Researcher: The target is a PatA-like N-terminal domain-containing protein from Cyanobacteriota.

Target sequence: MEITGQLLEFSLLNIFHFIEQFHQTGLLSLQPEPSDDSQLGKSCYLWFQAGGIVAIVEQLDNQHLLSMIDKRGWIAPELLNILSEPNGIEHPLGVELKTNGQLNAEQLQVLFHAQVIQPVCALFKLSRGHFSFNSQATLPKIEMTGLSLPVAEATLLGLRVLRDWKPFTAKLPTPSDILNKNVVAKPRFQLDAQERQVWELVNGKTSIEAIAKQLQQPLESIQQIAFRMKVVGLLGSVSTSLMSGETTEEIVTESGVGANGAAVANPSLVKNLVNLLNTKIV

Starting minibinder: SLEEEFLDVLLDDDFWDAGYFDPDDKDAKRELRIQLRFLWRAFKGDPDMRDRVRRAADKVDDYFDDD

Predicted complex (target, then binder):
């Protein structure tokens, strides 16, 4: 499967949501237009495994992680040369090096932060360019630390540090909007202090404006926090709370033998579909 | 596949009859249309799967109110 398009048609948020929804493994290639203010400034390649980011590189030459390690002086150059040979490794490079006692977990976190976390945050500035996603691309073990960043967490990290909200202003929840917690979603990742404060005050009855007053924080800040929590499926609007898996739903079995007549092929998929669609990407 | 299961749910009239979505929920309509446009692109060269995507899009348009 290969999908191509423009970032004006499908935002990075839309692409990440698709990759999460369908647990995609593959290569996302981004070609920003020159008018975008991208920290990468050129082509960017994101590798996904089962809905998590495992590597980000600027070139498909299998040299990025090796170069990062070499620049830090942690590994003898002759060992890096051996590992860079075809069939030199059977597992992600970071896993091989940790297993051999050459790197520890803290060093792998440093590499992963520089390779994935830091670049992905910069990508949320992009509004124009070409993209392609190829689910048949073979994962590049030589570029992989063995760590993974879930797409939802990547989205939160990117939106937490976003400075120019002009592309999203029309999509922010209004001061009068009332939000509810997604009843099937639990935080799958750590919320920051402000997000936790908002999470504790969301109850299906309190408006964005009221939350801002109670927390004594600027209205725009609460709108932005609410937006990023909605985008990752933690919050929904009150109008969609009725669709978030109310307890009045009947249980449907996969067997369907003489059963219920509710012809839902997969009840777990239905529940997941409804919960995913409570994610508001405007 | 998850893609096929997703389309099968949207093509099932019992799913729509169960009332999981409010017909005036513009955000749900938009998200469903975005997912279907992704799948349309994903199934390039697969006429049977593209027909399913088209039929699923018709179900979405029939269920939800106009903007």
């Amino acid at each position: 499967m290969e999908i191509t398009g423009q970032l004006l048609e499908f935002s990075l948020l839309n692409i990440f949501h698709f990759i999460e929804q369908f647990h995609q493994t593959g290569l996302l290639s981004l070609q920003p237009e020159p008018s975008d203010d991208s920290q990468l400034g050129k082509s960017c390649y994101l590798w996904f495994q089962a809905g998590g980011i495992v590597a980000i590189v600027e070139q498909l030459d299998n040299q990025h992680l090796l170069s990062m390690i070499d620049k830090r002086g942690w590994i003898a150059p002759e060992l890096l040369n051996i590992l860079s040979e075809p069939n030199g490794i059977e597992h992600p490079l970071g896993v091989e090096l940790k297993t051999n006692g050459q790197l520890n977990a803290e060093q792998l976190q440093v590499l992963f932060h520089a390779q994935v976390i830091q670049p992905v945050c910069a990508l949320f500035k992009l509004s124009r360019g070409h993209f392609s996603f190829n689910s048949q691309a073979t994962l590049p073990k030589i570029e992989m630390t063995g760590l993974s960043l879930p797409v939802a967490e990547a989205t939160l990290l990117g939106l937490r540090v976003l400075r120019d909200w002009k592309p999203f202003t029309a999509k922010l929840p209004t001061p009068s909007d009332i939000l509810n917690k997604n009843v099937v979603a639990k935080p799958r990742f750590q919320l920051d202090a402000q997000e936790r404060q908002v999470w504790e005050l969301v109850n299906g009855k309190t408006s964005i404006e009221a939350i801002a007053k109670q927390l004594q924080q600027p209205l725009e800040s609460i709108q932005q926090i609410a937006f990023r929590m909605k985008v990752v499926g933690l919050l929904g609007s009150v109008s969609t709370s009725l669709m978030s898996g109310e307890t009045t739903e009947e249980i449907v079995t996969e067997s369907g033998v003489g059963a219920n007549g509710a012809a839902v092929a997969n009840p777990s998929l239905v529940k997941n579909l409804v919960n995913l669609l409570n994610t508001k990407i405007v | 596949s998850l893609e096929e299961e997703f389309l099968d749910v949207l093509l099932d009239d019992d799913f729509w009859d169960a009332g999981y979505f409010d017909p005036d929920d513009k955000d749900a309509k938009r998200e469903l249309r975005i997912q279907l446009r992704f799948l349309w692109r994903a199934f390039k060269g697969d006429p049977d799967m593209r027909d399913r995507v088209r039929r699923a899009a018709d179900k979405v348009d029939d269920y939800f109110d106009d903007d």

Modeller: Every structure and every verdict on binding here is a computed prediction, not a measurement.

Researcher: What happens with phenylalanine in place of the binder's Tyr20, methionine in place of Leu32 and histidine in place of Ile34?

Modeller: This candidate is predicted to bind far more weakly. Originally, the loop residue Tyr20 meets target Val270 and Val274, while in helix 3 Leu32 meets target Leu277 and Ile34 meets target Phe10 and Asn14. The candidate cannot be placed reliably, and no single substitution can be blamed. The starting design remains the reference.

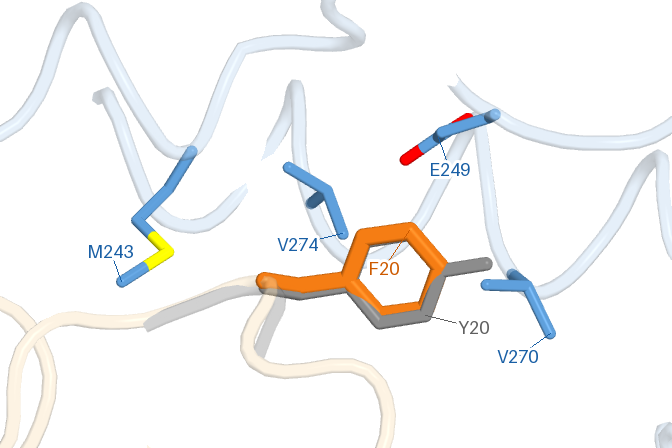
Phenylalanine (orange) in place of Tyr20 (gray), overlaid on the earlier pose, with target Met243, Glu249, Val270 and Val274 in blue. Here and below, any dashes link polar atoms that lie close in one sampled model; some don't hold up in repeat predictions, and the text doesn't count them.

Researcher: And methionine in place of Glu5, in helix 1?

Modeller: That is expected to reduce affinity sharply. The glutamate hydrogen-bonds to target Asn266 and lies against Leu269. With methionine, no dependable binding arrangement emerges, so the cause is unclear.

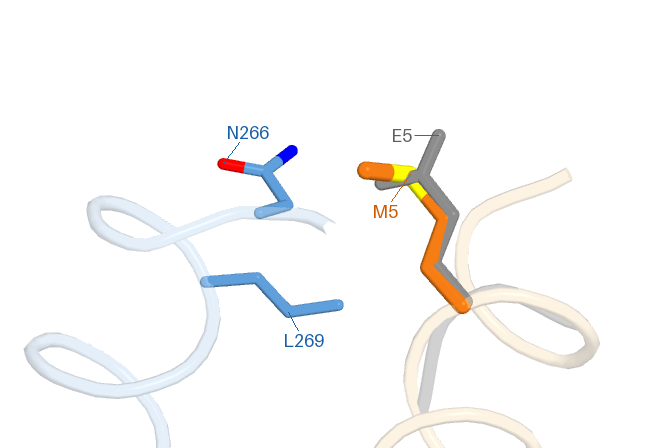
Methionine in place of Glu5, overlaid on the earlier pose beside target Asn266 and Leu269.

Researcher: Phenylalanine in place of Leu32?

Modeller: Predicted affinity is about the same, so leucine stays. Contact moves from target Leu277 to Leu273, apparently trading one hydrophobic partner for another.

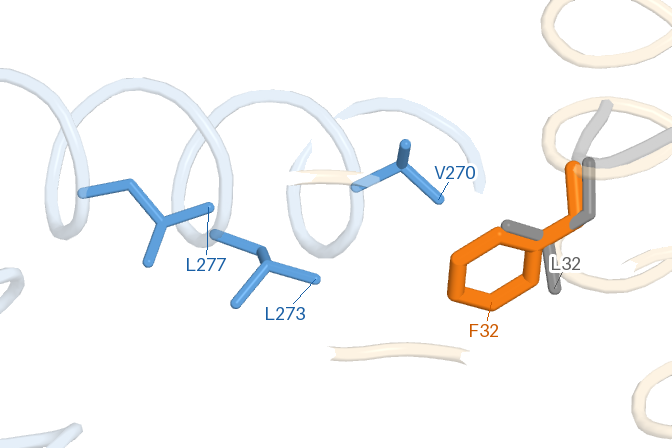
Phenylalanine in place of Leu32, with target Val270, Leu273 and Leu277.

Researcher: What about leucine in place of Arg41, in helix 3?

Modeller: Little change in affinity is expected, and the reference stands. Arginine touches target Ile3, hydrogen-bonds to the Thr4 backbone and forms a salt bridge with Glu9. Leucine contacts target Ile3 and Phe10, while binder Arg37 takes over the salt bridge, which may compensate.

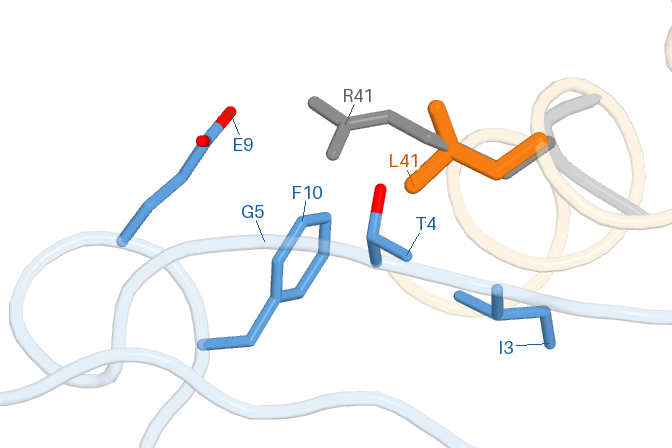
Leucine in place of Arg41, with target Ile3, Thr4, Glu9 and Phe10.

Researcher: Tyrosine in place of Gln35, in the same helix?

Modeller: This candidate is predicted to bind more tightly and becomes the reference. Glutamine only grazes target His17, Phe18, Gln21 and Phe22. Tyrosine nestles against these and Val270, and hydrogen-bonds to His17, so its ring probably fills an underused, partly aromatic site. The binder also shifts, bringing its Leu2 and Glu5 against target Val274 and losing the bond to target Asn266.

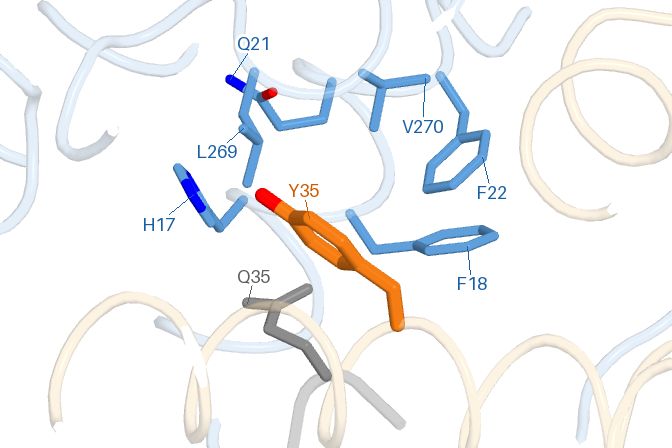
Tyrosine in place of Gln35, with target His17, Phe18, Gln21 and Phe22.

Researcher: Methionine in place of Phe6, in helix 1?

Modeller: Much weaker binding is predicted. Phenylalanine rests against target Phe22, Val270 and Leu273, whereas the candidate has no trustworthy placement. A flexible chain may be a poor replacement for a rigid ring on this hydrophobic patch.

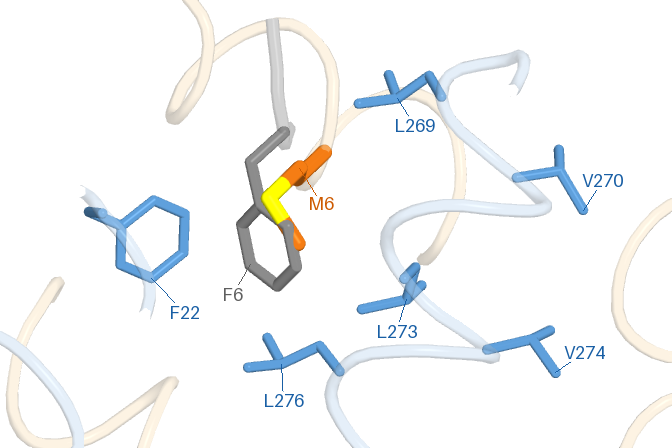
Methionine in place of Phe6, with target Phe22, Val270 and Leu273.

Researcher: How does asparagine in place of Asp14 fare, in helix 2?

Modeller: Expected affinity holds steady, and aspartate stays. It only brushes target Lys280, and asparagine has no lasting partner, so the charge seems unimportant.

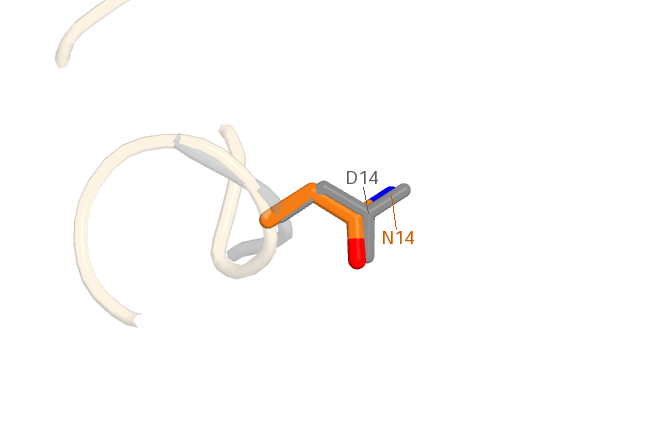
Asparagine in place of Asp14, with no target residue near enough to draw.

Researcher: Isoleucine in place of Arg37, in helix 3?

Modeller: It is predicted to bind about as well, and is not kept. Both side chains touch target Phe10, but isoleucine loses the hydrogen bond to the Glu9 backbone. The binder shifts and its Ile34 reaches target Phe10, perhaps offsetting that loss.

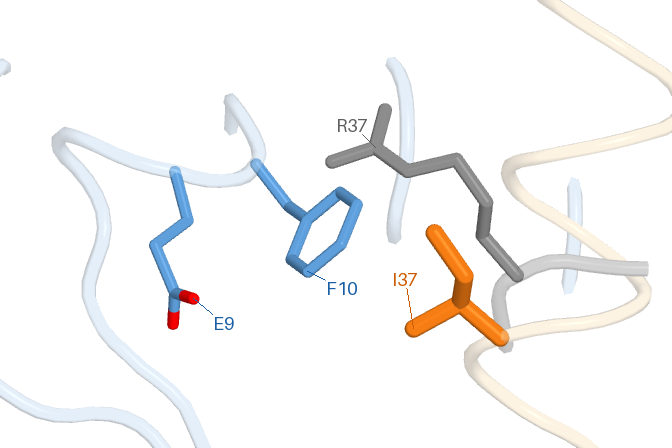
Isoleucine in place of Arg37, with target Glu9 and Phe10.

Researcher: What about threonine in place of Glu31, leucine in place of Phe38 and glycine in place of Ala42, all in helix 3?

Modeller: Together they are expected to enhance affinity, making this the reference. Glu31 hydrogen-bonds to target His17 and touches Leu269; in the shifted complex, threonine meets target Leu277 and hydrogen-bonds to the Ile281 backbone. Leu38 keeps target Ile3, Phe10 and Phe18 but gives up Asn14, Ile15 and Phe131. Gly42 hardly reaches target Met1 and Ile3, where alanine rests. Smaller side chains may let the helix settle better, though none earns individual credit.

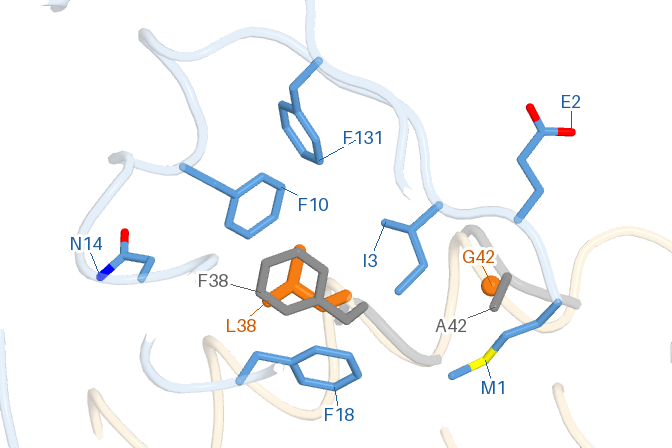
Leucine in place of Phe38 and glycine in place of Ala42, with target Met1, Ile3, Phe10 and Phe18.

Researcher: And phenylalanine in place of Leu32 on this reference?

Modeller: Again, predicted affinity is essentially unchanged, so leucine stays. The ring keeps target Leu277 and adds Leu273, suggesting that leucine already supplies enough hydrophobic contact.

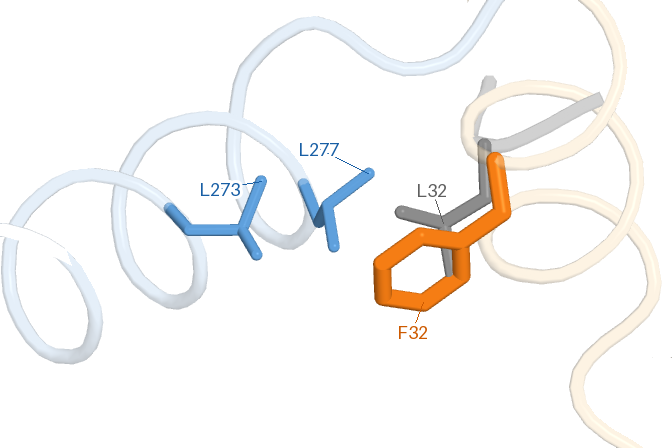
Phenylalanine in place of Leu32, with target Leu273 and Leu277.

Researcher: Histidine in place of Gly42?

Modeller: That is expected to reduce affinity. Histidine lies against target Ile3, which glycine scarcely reaches, but binder Glu3 loses target Met1 and binder Ala18 loses its hydrogen bonds to target Asn260. Despite gains elsewhere, the bulk may disturb how the binder sits.

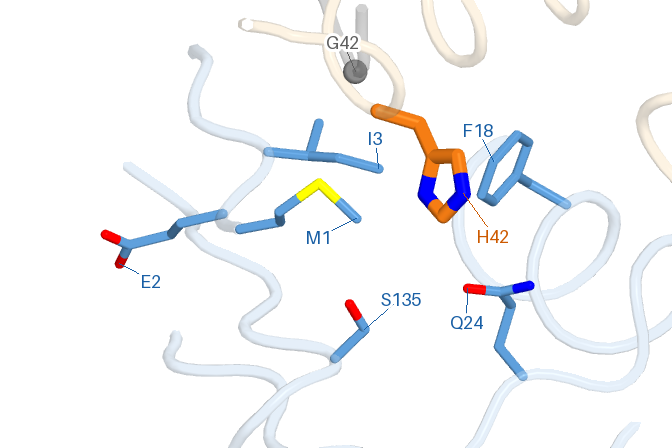
Histidine in place of Gly42, with target Met1, Ile3, Phe18 and Gln24.

Researcher: Asparagine in place of Asp46, in a loop?

Modeller: No real difference in binding is predicted, and the reference stands. Neither residue holds a contact with the target, which probably explains the tolerance.

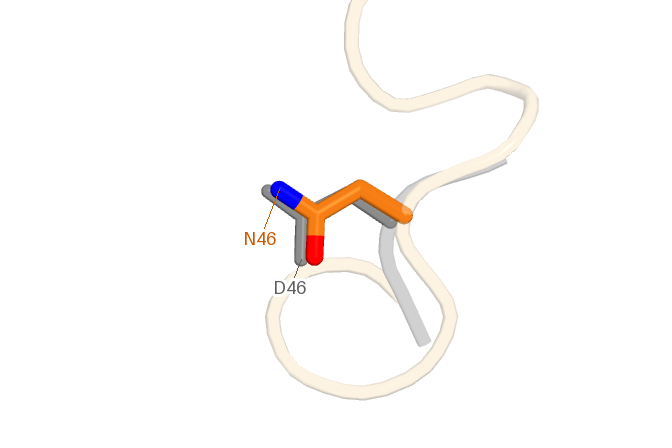
Asparagine in place of Asp46, with no target residue close enough to show.

Researcher: What of tyrosine in place of Glu5, leucine in place of Phe6 and tyrosine in place of Arg41?

Modeller: The combination is predicted to bind far more weakly. In the reference, Glu5 meets target Leu269, Phe6 meets target Phe22 and Leu273, and Arg41 engages target Thr4, Glu9 and Phe10. The candidate's placement is uncertain. Losing the Phe6 ring is a plausible cause, given the methionine result there, but is not isolated.

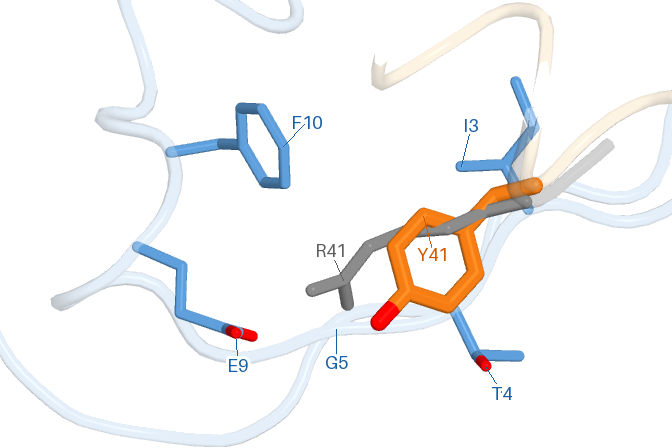
Tyrosine in place of Arg41, overlaid on the earlier pose with target Ile3, Thr4, Glu9 and Phe10.

Researcher: Threonine in place of Leu2, asparagine in place of Gly19 and tryptophan in place of Arg30?

Modeller: These are expected to reduce affinity greatly. In helix 1, threonine keeps leucine's contact with target Phe22. Loop position 19 goes from skimming target Ala259 and Asn260 to skimming Val270 and Val274, and neighbouring binder Ala18 loses a backbone bond to target Asn260. In helix 3, tryptophan loses arginine's contact with target Val282. The loop may need glycine's flexibility, but any of the substitutions could contribute.

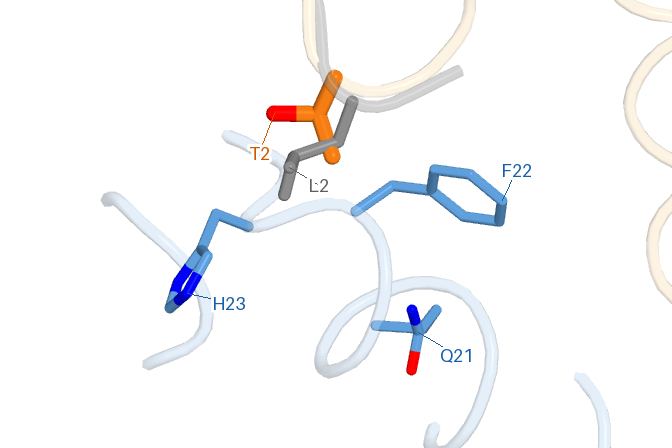
Threonine in place of Leu2, with target Gln21, Phe22 and His23.

Researcher: Arginine in place of Glu5?

Modeller: Predicted binding is comparable, so glutamate stays. The binder shifts, and arginine trades target Leu269 for Val274 and a hydrogen bond to Asn278, while the binder's backbone bonds to target Asn260 disappear. Since methionine fares badly in the starting design, polarity may matter more here than the sign of the charge.

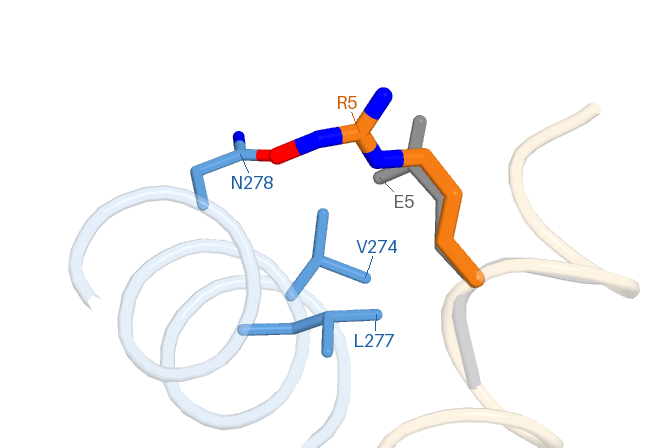
Arginine in place of Glu5, with the old binder overlaid on the new pose near target Val274, Leu277 and Asn278.

Researcher: Tryptophan in place of Val9, in helix 1?

Modeller: Affinity is expected to stay level, and valine is retained. It touches target Leu269 and Leu273, whereas tryptophan finds no steady partner. The shifted binder loses its bonds to target Asn260, and its Phe43 gains target Met1. These contacts do not readily explain the tolerance.

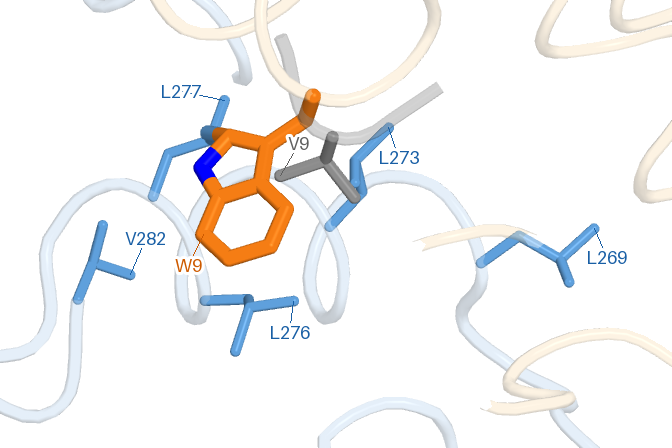
Tryptophan in place of Val9, with target Leu269, Leu273, Leu276 and Leu277.

Researcher: Asparagine in place of Phe15, in helix 2?

Modeller: This too leaves predicted affinity about the same and is not adopted. Asparagine loses the ring's contacts with target Val270 and Leu273, and the bonds to target Asn260 also go. Why that costs so little is unclear.

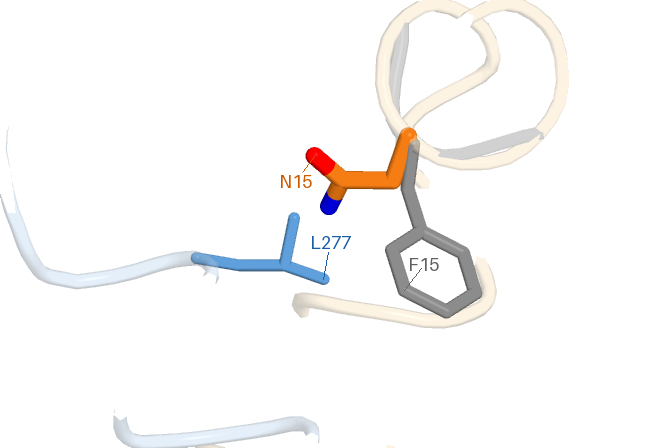
Asparagine in place of Phe15, with the old binder overlaid on the new pose near target Leu277.

Researcher: Which design is best overall?

Modeller: The one carrying Thr31, Tyr35, Leu38 and Gly42. It is predicted to bind far more tightly than the start, with a confidently modelled interface.

Its sequence: SLEEEFLDVLLDDDFWDAGYFDPDDKDAKRTLRIYLRLLWRGFKGDPDMRDRVRRAADKVDDYFDDD

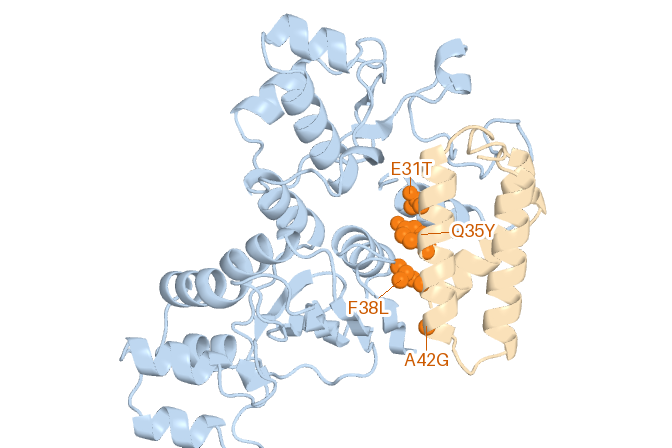
The whole final complex, with the target pale blue, the binder pale orange and side chains that differ from the start as orange spheres.

Researcher: What does this target want from a binder?

Modeller: The predictions favor aromatic side chains at binder positions 35 and 6: tyrosine against target His17, Phe18, Gln21 and Phe22, and phenylalanine against target Phe22 and Leu273. As a group, they favor smaller residues along helix 3: Thr31 by target Leu277 and Ile281, Leu38 against target Ile3, Phe10 and Phe18, and Gly42 near the start of the target chain.

Binder position 32 accepts leucine or phenylalanine, position 5 accepts either charge, and positions 9, 15, 37 and 41 each tolerate a quite different residue. The predictions argue against methionine at 5 or 6 and histidine at 42. Binder Leu2, Gly19, Tyr20, Arg30 and Ile34 are safest left alone, although the evidence there comes only from combined substitutions.